# Designing a minibinder against an Alteromonadales acetyltransferase

Target, an acetyltransferase from Alteromonadales: MSFTKHYQAPNITDFMAIRNKVGWQNPAQSVVAKSLENSLFHICIEIDNTLVGYGRVVGDGAMYFYLLDIVVDPDFQSAGIGKSLMQEIERYLSKQITPGATVGLLAAHGKEAFYQQFGYQPRTGEPLGLGMCKFI

Starting binder: SKARETFNMYLKFAQHNVAKLKNEELRARLQRDLARARDGRDLEAVLEEAIREVEGLGDPALAPFHRFAQRLLGLVRRARAR

In silico complex, binder last:
């Protein structure tokens, strides 16, 4: 038995815990629940009913898609879980996307090369401008 | 086989986490033991000994590894019980 996959929202406590493990802070649980409810796609990877990998897609389902919360439990890295998450996300996107759609993400520090393997390119400021974000 | 695939995956988790240990003597010995492990029985034994040694050392810096090792030991035991 390797790992299992499912495509529903994760258990909220497990989701918040895996985010904490990688140093990400969580807002109030009600805000997290609302955020998960508004996702287009979830991929959860579990070993023995324990969440060890997660990723999701949000967006309008047509022109704009955004990848969020791509995370692997640090204890379970180096076994291809991150690649499996992205393969599932790319499979979902291939069924939803028509030409002209934009898929974006903000890579965690040092993870840019990982996403480039799947065709994502950093915006360098030429010919298109840099990505922009604002933290509230 | 499924058993072989599971063993290989759990071995990789163990190797990954042992490589992060800052205690050089413990790291080197566990790396050697993991390199010699051939199945889930061997891996279970390596993890049991690692847990005993970490508990004996009593070093707070090893707490994350201690929790990981206990978690992985549970996974190995459940896989072997199937």
């Amino acid at each position: 038995m390797s790992f299992t996959k499912h495509y529903q929202a994760p258990n909220i406590t497990d989701f918040m815990a895996i985010r904490n493990k990688v140093g990400w802070q969580n807002p109030a649980q009600s805000v997290v629940a609302k955020s998960l409810e508004n996702s287009l796609f979830h991929i959860c990877i579990e070993i023995d009913n324990t969440l060890v990998g997660y990723g999701r897609v949000v967006g309008d389902g047509a022109m704009y898609f955004y990848l969020l919360d791509i995370v692997v439990d640090p204890d379970f890295q180096s076994a291809g879980i991150g690649k499996s998450l992205m393969q599932e996300i790319e499979r979902y996107l291939s069924k939803q996307i028509t030409p002209g759609a934009t898929v974006g993400l903000l890579a965690a520090h040092g993870k840019e090369a990982f996403y480039q393997q799947f065709g994502y390119q950093p915006r360098t400021g030429e010919p298109l401008g840099l990505g922009m974000c604002k933290f509230i | 086989s499924k058993a072989r695939e599971t063993f290989n995956m759990y071995l990789k988790f163990a190797q990954h986490n042992v490589a992060k240990l800052k205690n050089e003597e413990l790291r080197a010995r566990l790396q050697r033991d993991l390199a010699r492990a051939r199945d889930g029985r061997d891996l279970e034994a390596v993890l049991e000994e690692a847990i005993r040694e970490v508990e004996g050392l009593g070093d707070p810096a090893l707490a994350p590894f201690h929790r990981f090792a206990q978690r992985l030991l549970g996974l190995v035991r459940r896989a072997r019980a199937r």

All structures and binding effects here come from computational prediction, not from laboratory measurement.

## Y10L + R71V

Is the Y10L + R71V variant predicted to be a stronger binder than the starting design?

Prediction: No, it's a weaker binder. In the binder's helix 1, Y10 rests against target I47, whereas leucine only grazes target M1. In helix 4, R71 pairs with target D73 and lies against F76, though near the like-charged K21. Valine loses the salt bridge and hardly reaches F76. Binder H16 also loses target S78. Either shortened side chain could be responsible, and the starting design remains the current lead.

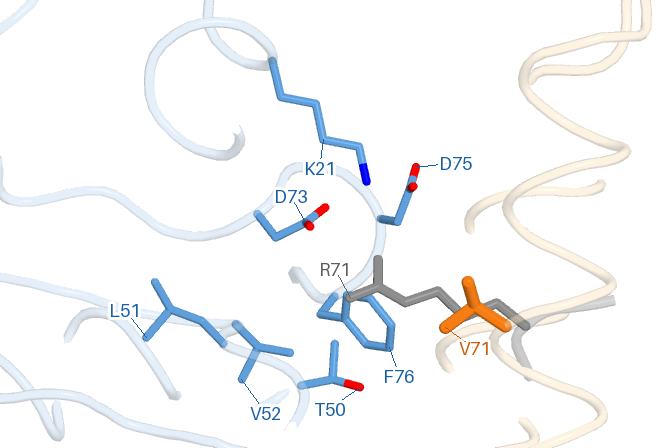
R71V near target K21, D73, D75 and F76, with the old side chain gray, the new one orange and target residues blue. Dashes in these pictures mark polar contacts in a single prediction; only those that persist from model to model count as bonds in the text.

## K2E + V76M

Is the K2E + V76M variant predicted to strengthen or weaken binding to the target?

Prediction: It strengthens binding. Position 2, early in helix 1, only brushes target M1 as either lysine or glutamate. Position 76 in helix 4 makes no lasting target contact before or after, and binder T6 actually loses a hydrogen bond to the target's M1 backbone. The contacts do not explain the gain. This variant becomes the current lead.

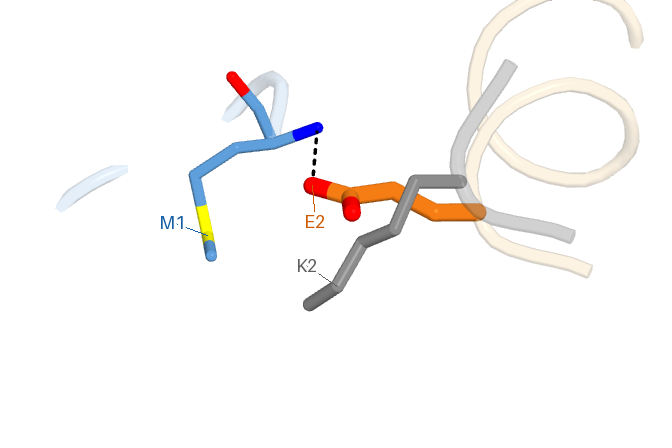
K2E beside target M1.

## K12I + R71K + L75V + R82H

What would you expect from modelling the current lead with K12I + R71K + L75V + R82H?

Prediction: Expect weaker binding, likely. In helix 1, I12 keeps target A79 and adds S78. In helix 4, however, K71 trades arginine's contacts with target D73, D75 and F76 for a hydrogen bond to T50, and the smaller V75 also loses F76. The terminal H82 gives up a salt bridge to target D48. These losses probably outweigh the gains, which include a bridge from binder K20 to target D75. The current lead stays.

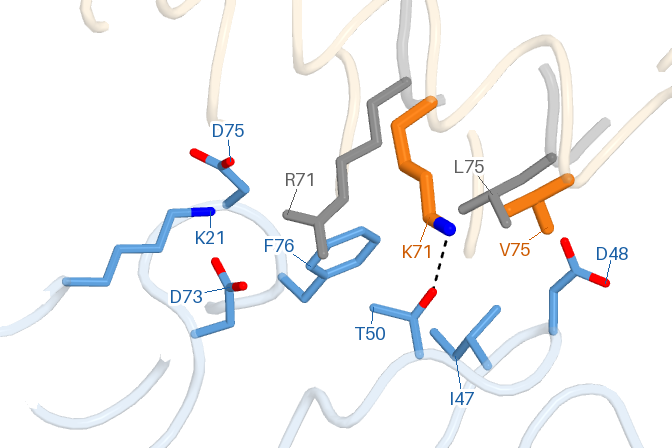
R71K and L75V among target I47, D48, T50, D73, D75 and F76.

## T6H + M9Y + N17L + R82K

Is the T6H + M9Y + N17L + R82K variant a stronger binder in the model?

Prediction: No, it's far weaker, and cannot be placed reliably on the target. In the current lead, helix 1 uses T6 and M9 to contact target S2 and F3, and N17 to hydrogen-bond to the D75 backbone. The terminal R82 pairs with target D48. Lysine keeps that charge, but leucine cannot make asparagine's bond, and the rings at 6 and 9 may crowd the target's N-terminus. None of these substitutions is kept.

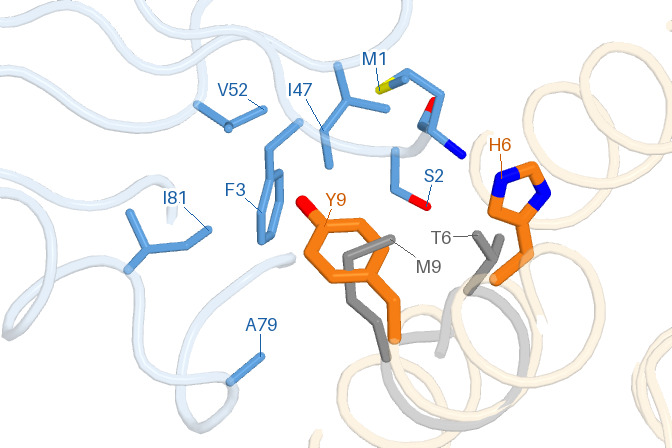
M9Y and T6H near target M1, S2 and F3, with the variant laid onto the earlier design's pose.

## T6I + L75R

Should the T6I + L75R variant strengthen or weaken predicted binding?

Prediction: It weakens binding greatly, leaving the binder's placement uncertain. Isoleucine lacks the hydroxyl that lets T6, in helix 1, hydrogen-bond to target S2. In helix 4, L75 nestles against target I47, D48 and F76. Arginine might seem a partner for D48, but putting a charge against the two hydrophobic residues is plausibly costly. The current lead is unchanged.

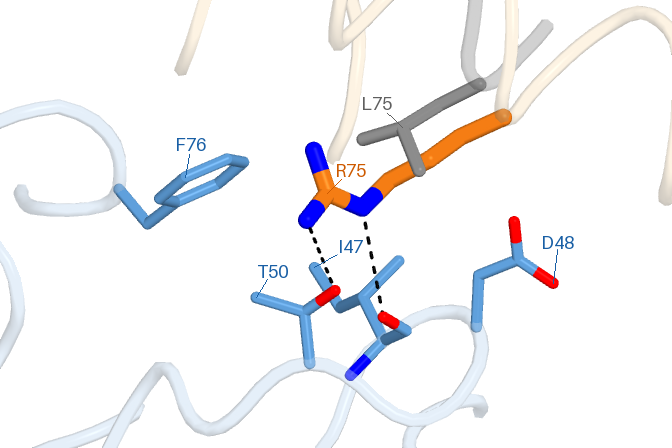
L75R beside target I47, D48, T50 and F76.

## E2I + F13M + N17Q + R71Y

What would you expect if E2I + F13M + N17Q + R71Y were modelled against the target?

Prediction: Expect much weaker binding, with no dependable complex to inspect. E2 is peripheral, but F13 in helix 1 covers target I47, F76, A79 and I81, and methionine lacks its broad, rigid face. Glutamine lengthens the side chain that bonds to the target's D75 backbone. Tyrosine in helix 4 cannot reproduce R71's salt bridges to target D73 and D75. The blame cannot be divided, and the variant is dropped.

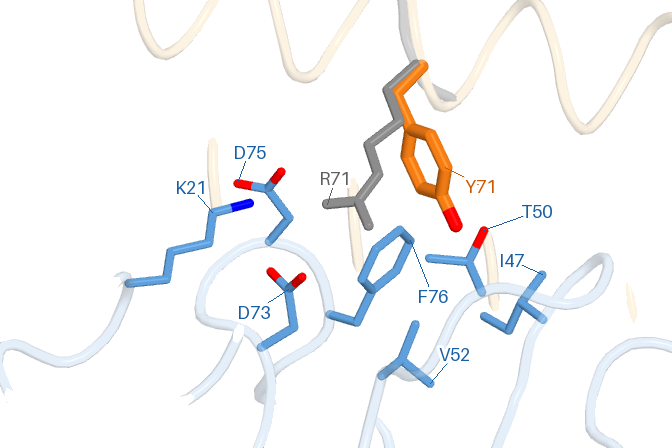
R71Y near target K21, D73, D75 and F76, with the variant superimposed on the earlier design's pose.

## F13D + K20A + F68L + R78L

Is the F13D + K20A + F68L + R78L variant expected to bind more strongly?

Prediction: No, far more weakly, and the model settles on no trustworthy arrangement. F13D brings a negative charge to the target's hydrophobic patch, a likely penalty. K20, also in helix 1, only skims target P74. In helix 4, F68L shrinks the side chain lying against target D75, and R78L removes the charge that pairs with D48. The current lead stands.

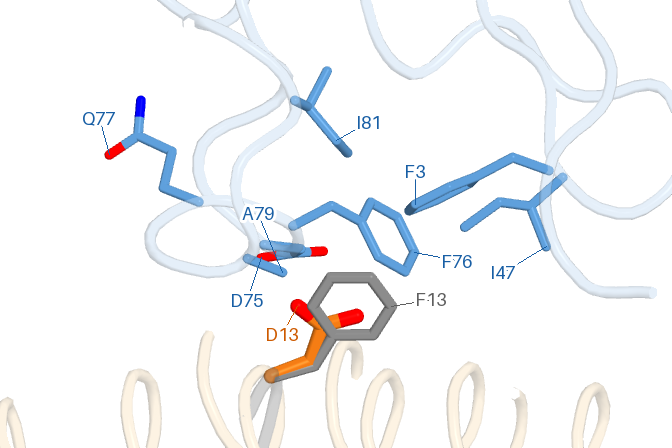
F13D near target I47, F76, A79 and I81, with the variant placed in the earlier design's pose.

## M9R + F13I

Is the M9R + F13I variant predicted to strengthen or weaken binding?

Prediction: It weakens binding sharply. Both positions lie in helix 1. R9 keeps methionine's contact with target F3 but swaps S2 for A79, which binder K12 no longer touches. I13 retains target F76 and A79 while losing I47 and I81. This suggests that hydrophobicity alone is insufficient at 13 and that the ring's reach matters, although M9R may share the cost. Neither is kept.

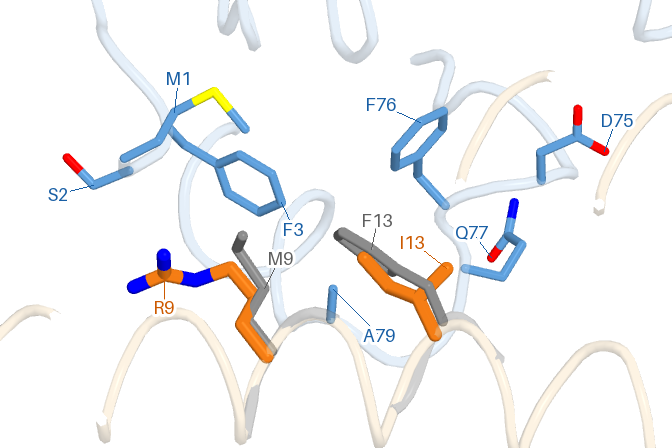
F13I and M9R facing target S2, F3, F76 and A79.

## L75I + R77E

What would you expect from a model of the L75I + R77E variant?

Prediction: Expect stronger binding, probably. In helix 4, I75 touches the same target residues as leucine: I47, D48 and F76. Position 77 has no persistent target contact with either charge. Isoleucine's different branching may fit the patch better, or the charge reversal may act indirectly, but the contacts cannot decide between them. Both substitutions join the current lead.

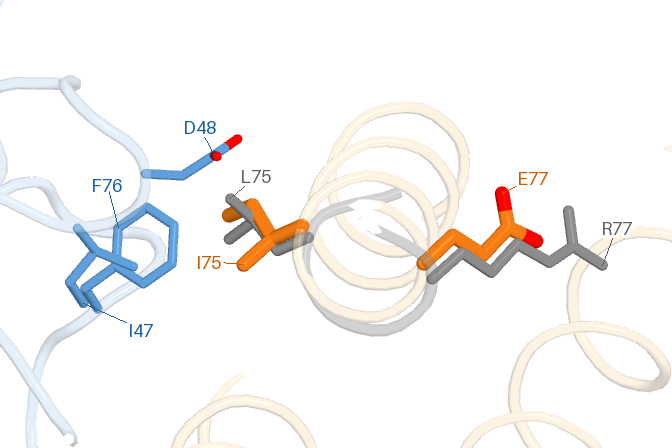
L75I and R77E with target I47, D48 and F76.

## E2L + R78Y

Is the E2L + R78Y variant a stronger binder by prediction?

Prediction: No, it's much weaker. At the start of helix 1, leucine lies against target M1 just as glutamate does in the current lead. The visible change is in helix 4, where R78 leans on target D48 and forms a salt bridge, while neutral tyrosine scarcely meets it. Losing that charge pair is the likelier cause. The variant is set aside.

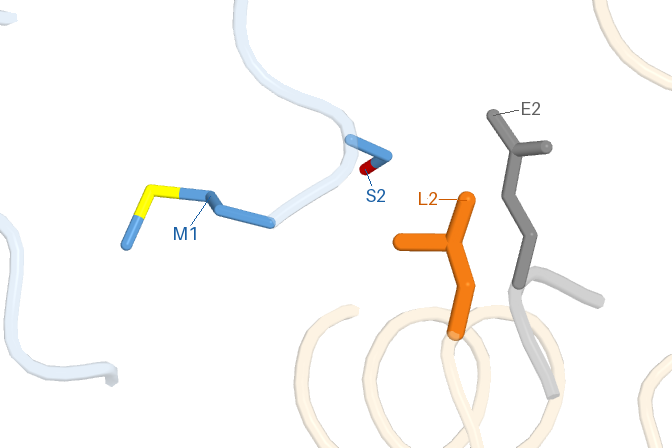
E2L beside target M1 and S2.

## K12E + H16T

Will the K12E + H16T variant strengthen or weaken modelled binding?

Prediction: It weakens binding considerably. In helix 1, E12 touches target S78 where lysine touches A79. H16 lies along the target's Q77 and S78 and hydrogen-bonds to both S78 and the P74 backbone. The smaller threonine keeps only the S78 bond. Binder K20 picks up a bond to that backbone, but apparently cannot compensate. The current lead is retained.

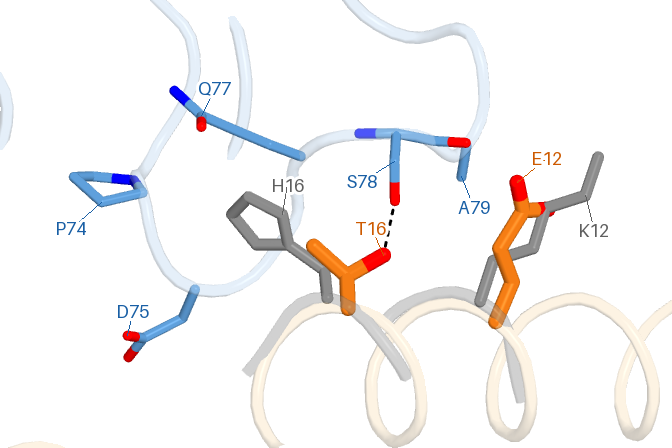
H16T and K12E along target P74, Q77, S78 and A79.

## E2S + K12L + F68L + R78M

What would you expect the model to show for E2S + K12L + F68L + R78M?

Prediction: Expect far weaker binding and no reliable docking. The helix 1 substitutions alter contacts with target M1 and A79. In helix 4, leucine replaces the F68 ring that rests on target D75, and methionine, though long and flexible, cannot form R78's salt bridge with D48. That fits a need for positive charge at 78 without isolating it. Nothing is carried forward.

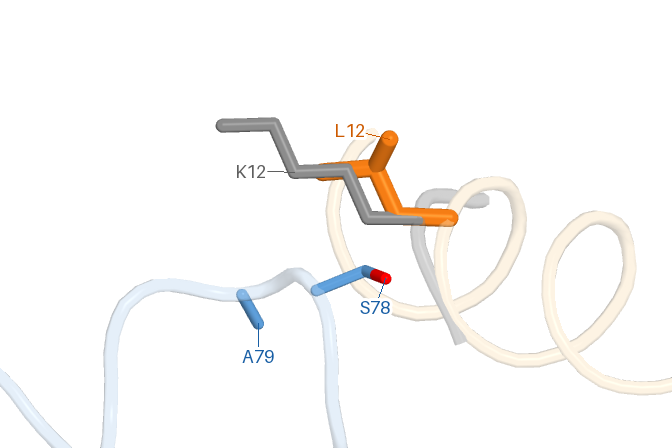
K12L beside target S78 and A79.

## F13E + H16F + R71E + R78A

Is the F13E + H16F + R71E + R78A variant computed to be a stronger binder?

Prediction: No, it's far weaker, with its position on the target unresolved. In helix 1, E13 brings charge to the hydrophobic patch and F16 lacks histidine's hydrogen-bonding nitrogens. In helix 4, E71 could complement target K21 but would likely repel D73 and D75, while A78 cannot pair with D48. Any of these could hurt, and the current lead stays.

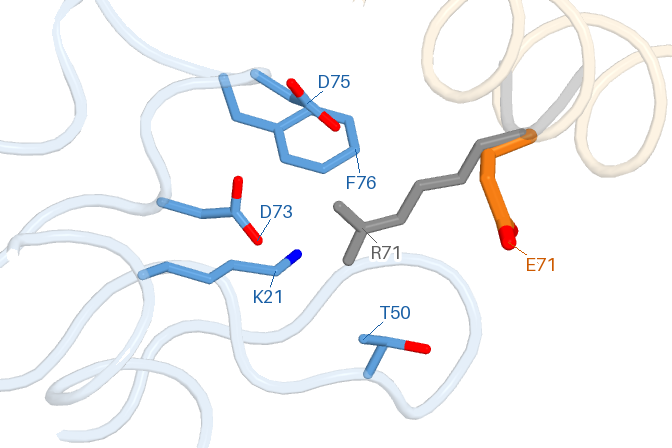
R71E near target K21, D73, D75 and F76, with the variant overlaid on the earlier design's pose.

## R4Q + D39N + G40L + A45R

Is the R4Q + D39N + G40L + A45R variant predicted to strengthen or weaken binding?

Prediction: It strengthens binding. Position 4 is in helix 1, 39 in a loop, and 40 and 45 in helix 3. None contacts the target consistently before or after, though binder T6 now settles against target S2. Leucine favors helices more than glycine does, so a steadier fold is possible, but the contacts offer little explanation. All four pass into the current lead.

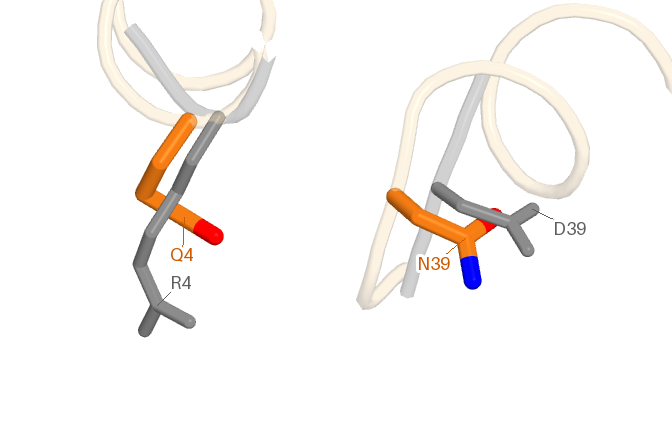
R4Q and D39N, with no target residue close enough to be drawn.

## F13Y + R71K

What would you expect if F13Y + R71K were applied and the complex modelled?

Prediction: Expect much weaker binding, with no convincing placement. Both substitutions look conservative. Yet tyrosine in helix 1 adds a polar hydroxyl near target I47, F76, A79 and I81. Lysine in helix 4 lacks arginine's flat, branched tip, which may be needed to engage target D73 and D75 together, as the earlier K71 variant also suggests. Neither is adopted.

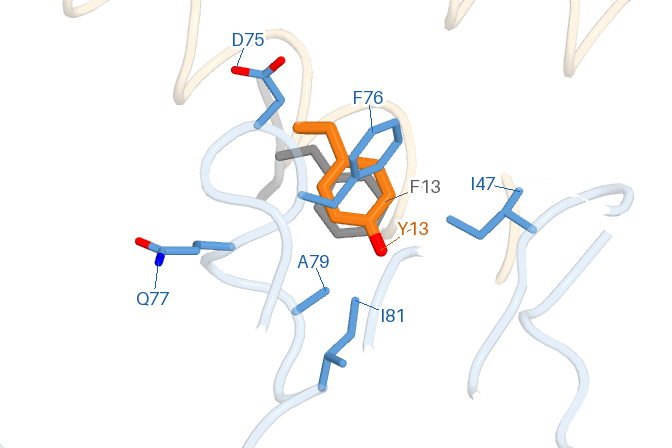
F13Y beside target I47, F76, A79 and I81.

## A28R + L40S + I75F + M76A

Is the A28R + L40S + I75F + M76A variant a stronger binder in the prediction?

Prediction: No, it's much weaker. Positions 28, 40 and 76, in helices 2, 3 and 4, make no regular target contact in either form. F75 keeps target I47, D48 and F76 and adds T50, but binder R71 loses its bridge to target D75. The bulkier ring may disturb that neighbor, or reversing two earlier substitutions' added bulk at 40 and 76 may affect the fold. The current lead holds.

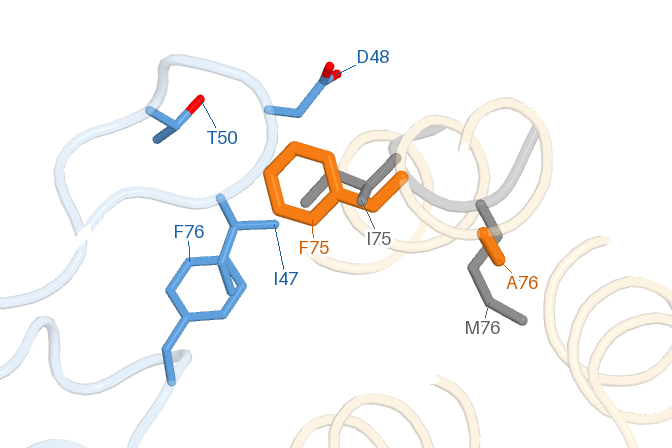
I75F and M76A with target I47, D48, T50 and F76.

## T6S + Y10F + N17Q + Q70R

Should T6S + Y10F + N17Q + Q70R strengthen or weaken computed binding?

Prediction: It weakens binding greatly. In helix 1, S6 shifts from target S2 to M1, and F10 moves to M1 from tyrosine's faint contacts with S2 and I47. The longer Q17 bonds to the target backbone at P74 instead of D75, while binder H16 loses its own P74 bond. Position 70 in helix 4 stays out of contact. A disturbed hydrogen-bond pattern may explain the decline, and the variant is discarded.

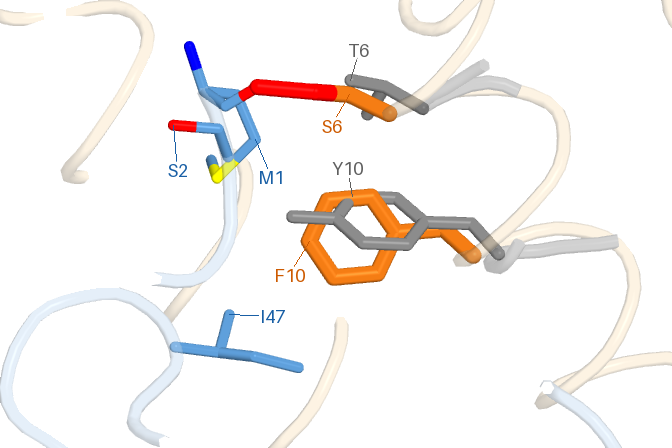
T6S and Y10F near target M1, S2 and I47.

## The final design

The best design carries K2E + R4Q + D39N + G40L + A45R + L75I + V76M + R77E. It has a confidently modelled interface and is predicted to bind far better than the starting design.

Final sequence: SEAQETFNMYLKFAQHNVAKLKNEELRARLQRDLARARNLRDLERVLEEAIREVEGLGDPALAPFHRFAQRLLGIMERARAR

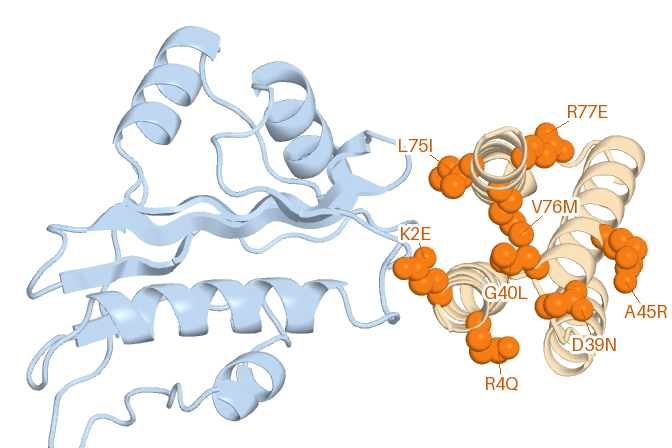
The final complex, with the target pale blue, the binder pale orange and side chains that differ from the start as orange spheres.

## What this target wants from a binder

The predictions favor an interface carried by binder helices 1 and 4, although every variant combines substitutions, so individual preferences are inferred. The target's hydrophobic patch suits phenylalanine at binder position 13, spanning target I47, F76, A79 and I81, and a medium-sized aliphatic residue, isoleucine or leucine, at 75.

Around that patch, the predictions favor binder H16 and N17 for hydrogen bonds to the target's P74–S78 loop, R71 for target D73 and D75, and R78 for target D48. Binder T6, M9, K12 and F68 supply supporting contacts.

The changes to avoid are charge in the hydrophobic patch, loss of either arginine, and even close substitutes at 13, 17 or 71, all of which appear only in variants predicted to bind less well. The predicted gains come from variants that preserve these central contacts and mostly change positions outside the interface.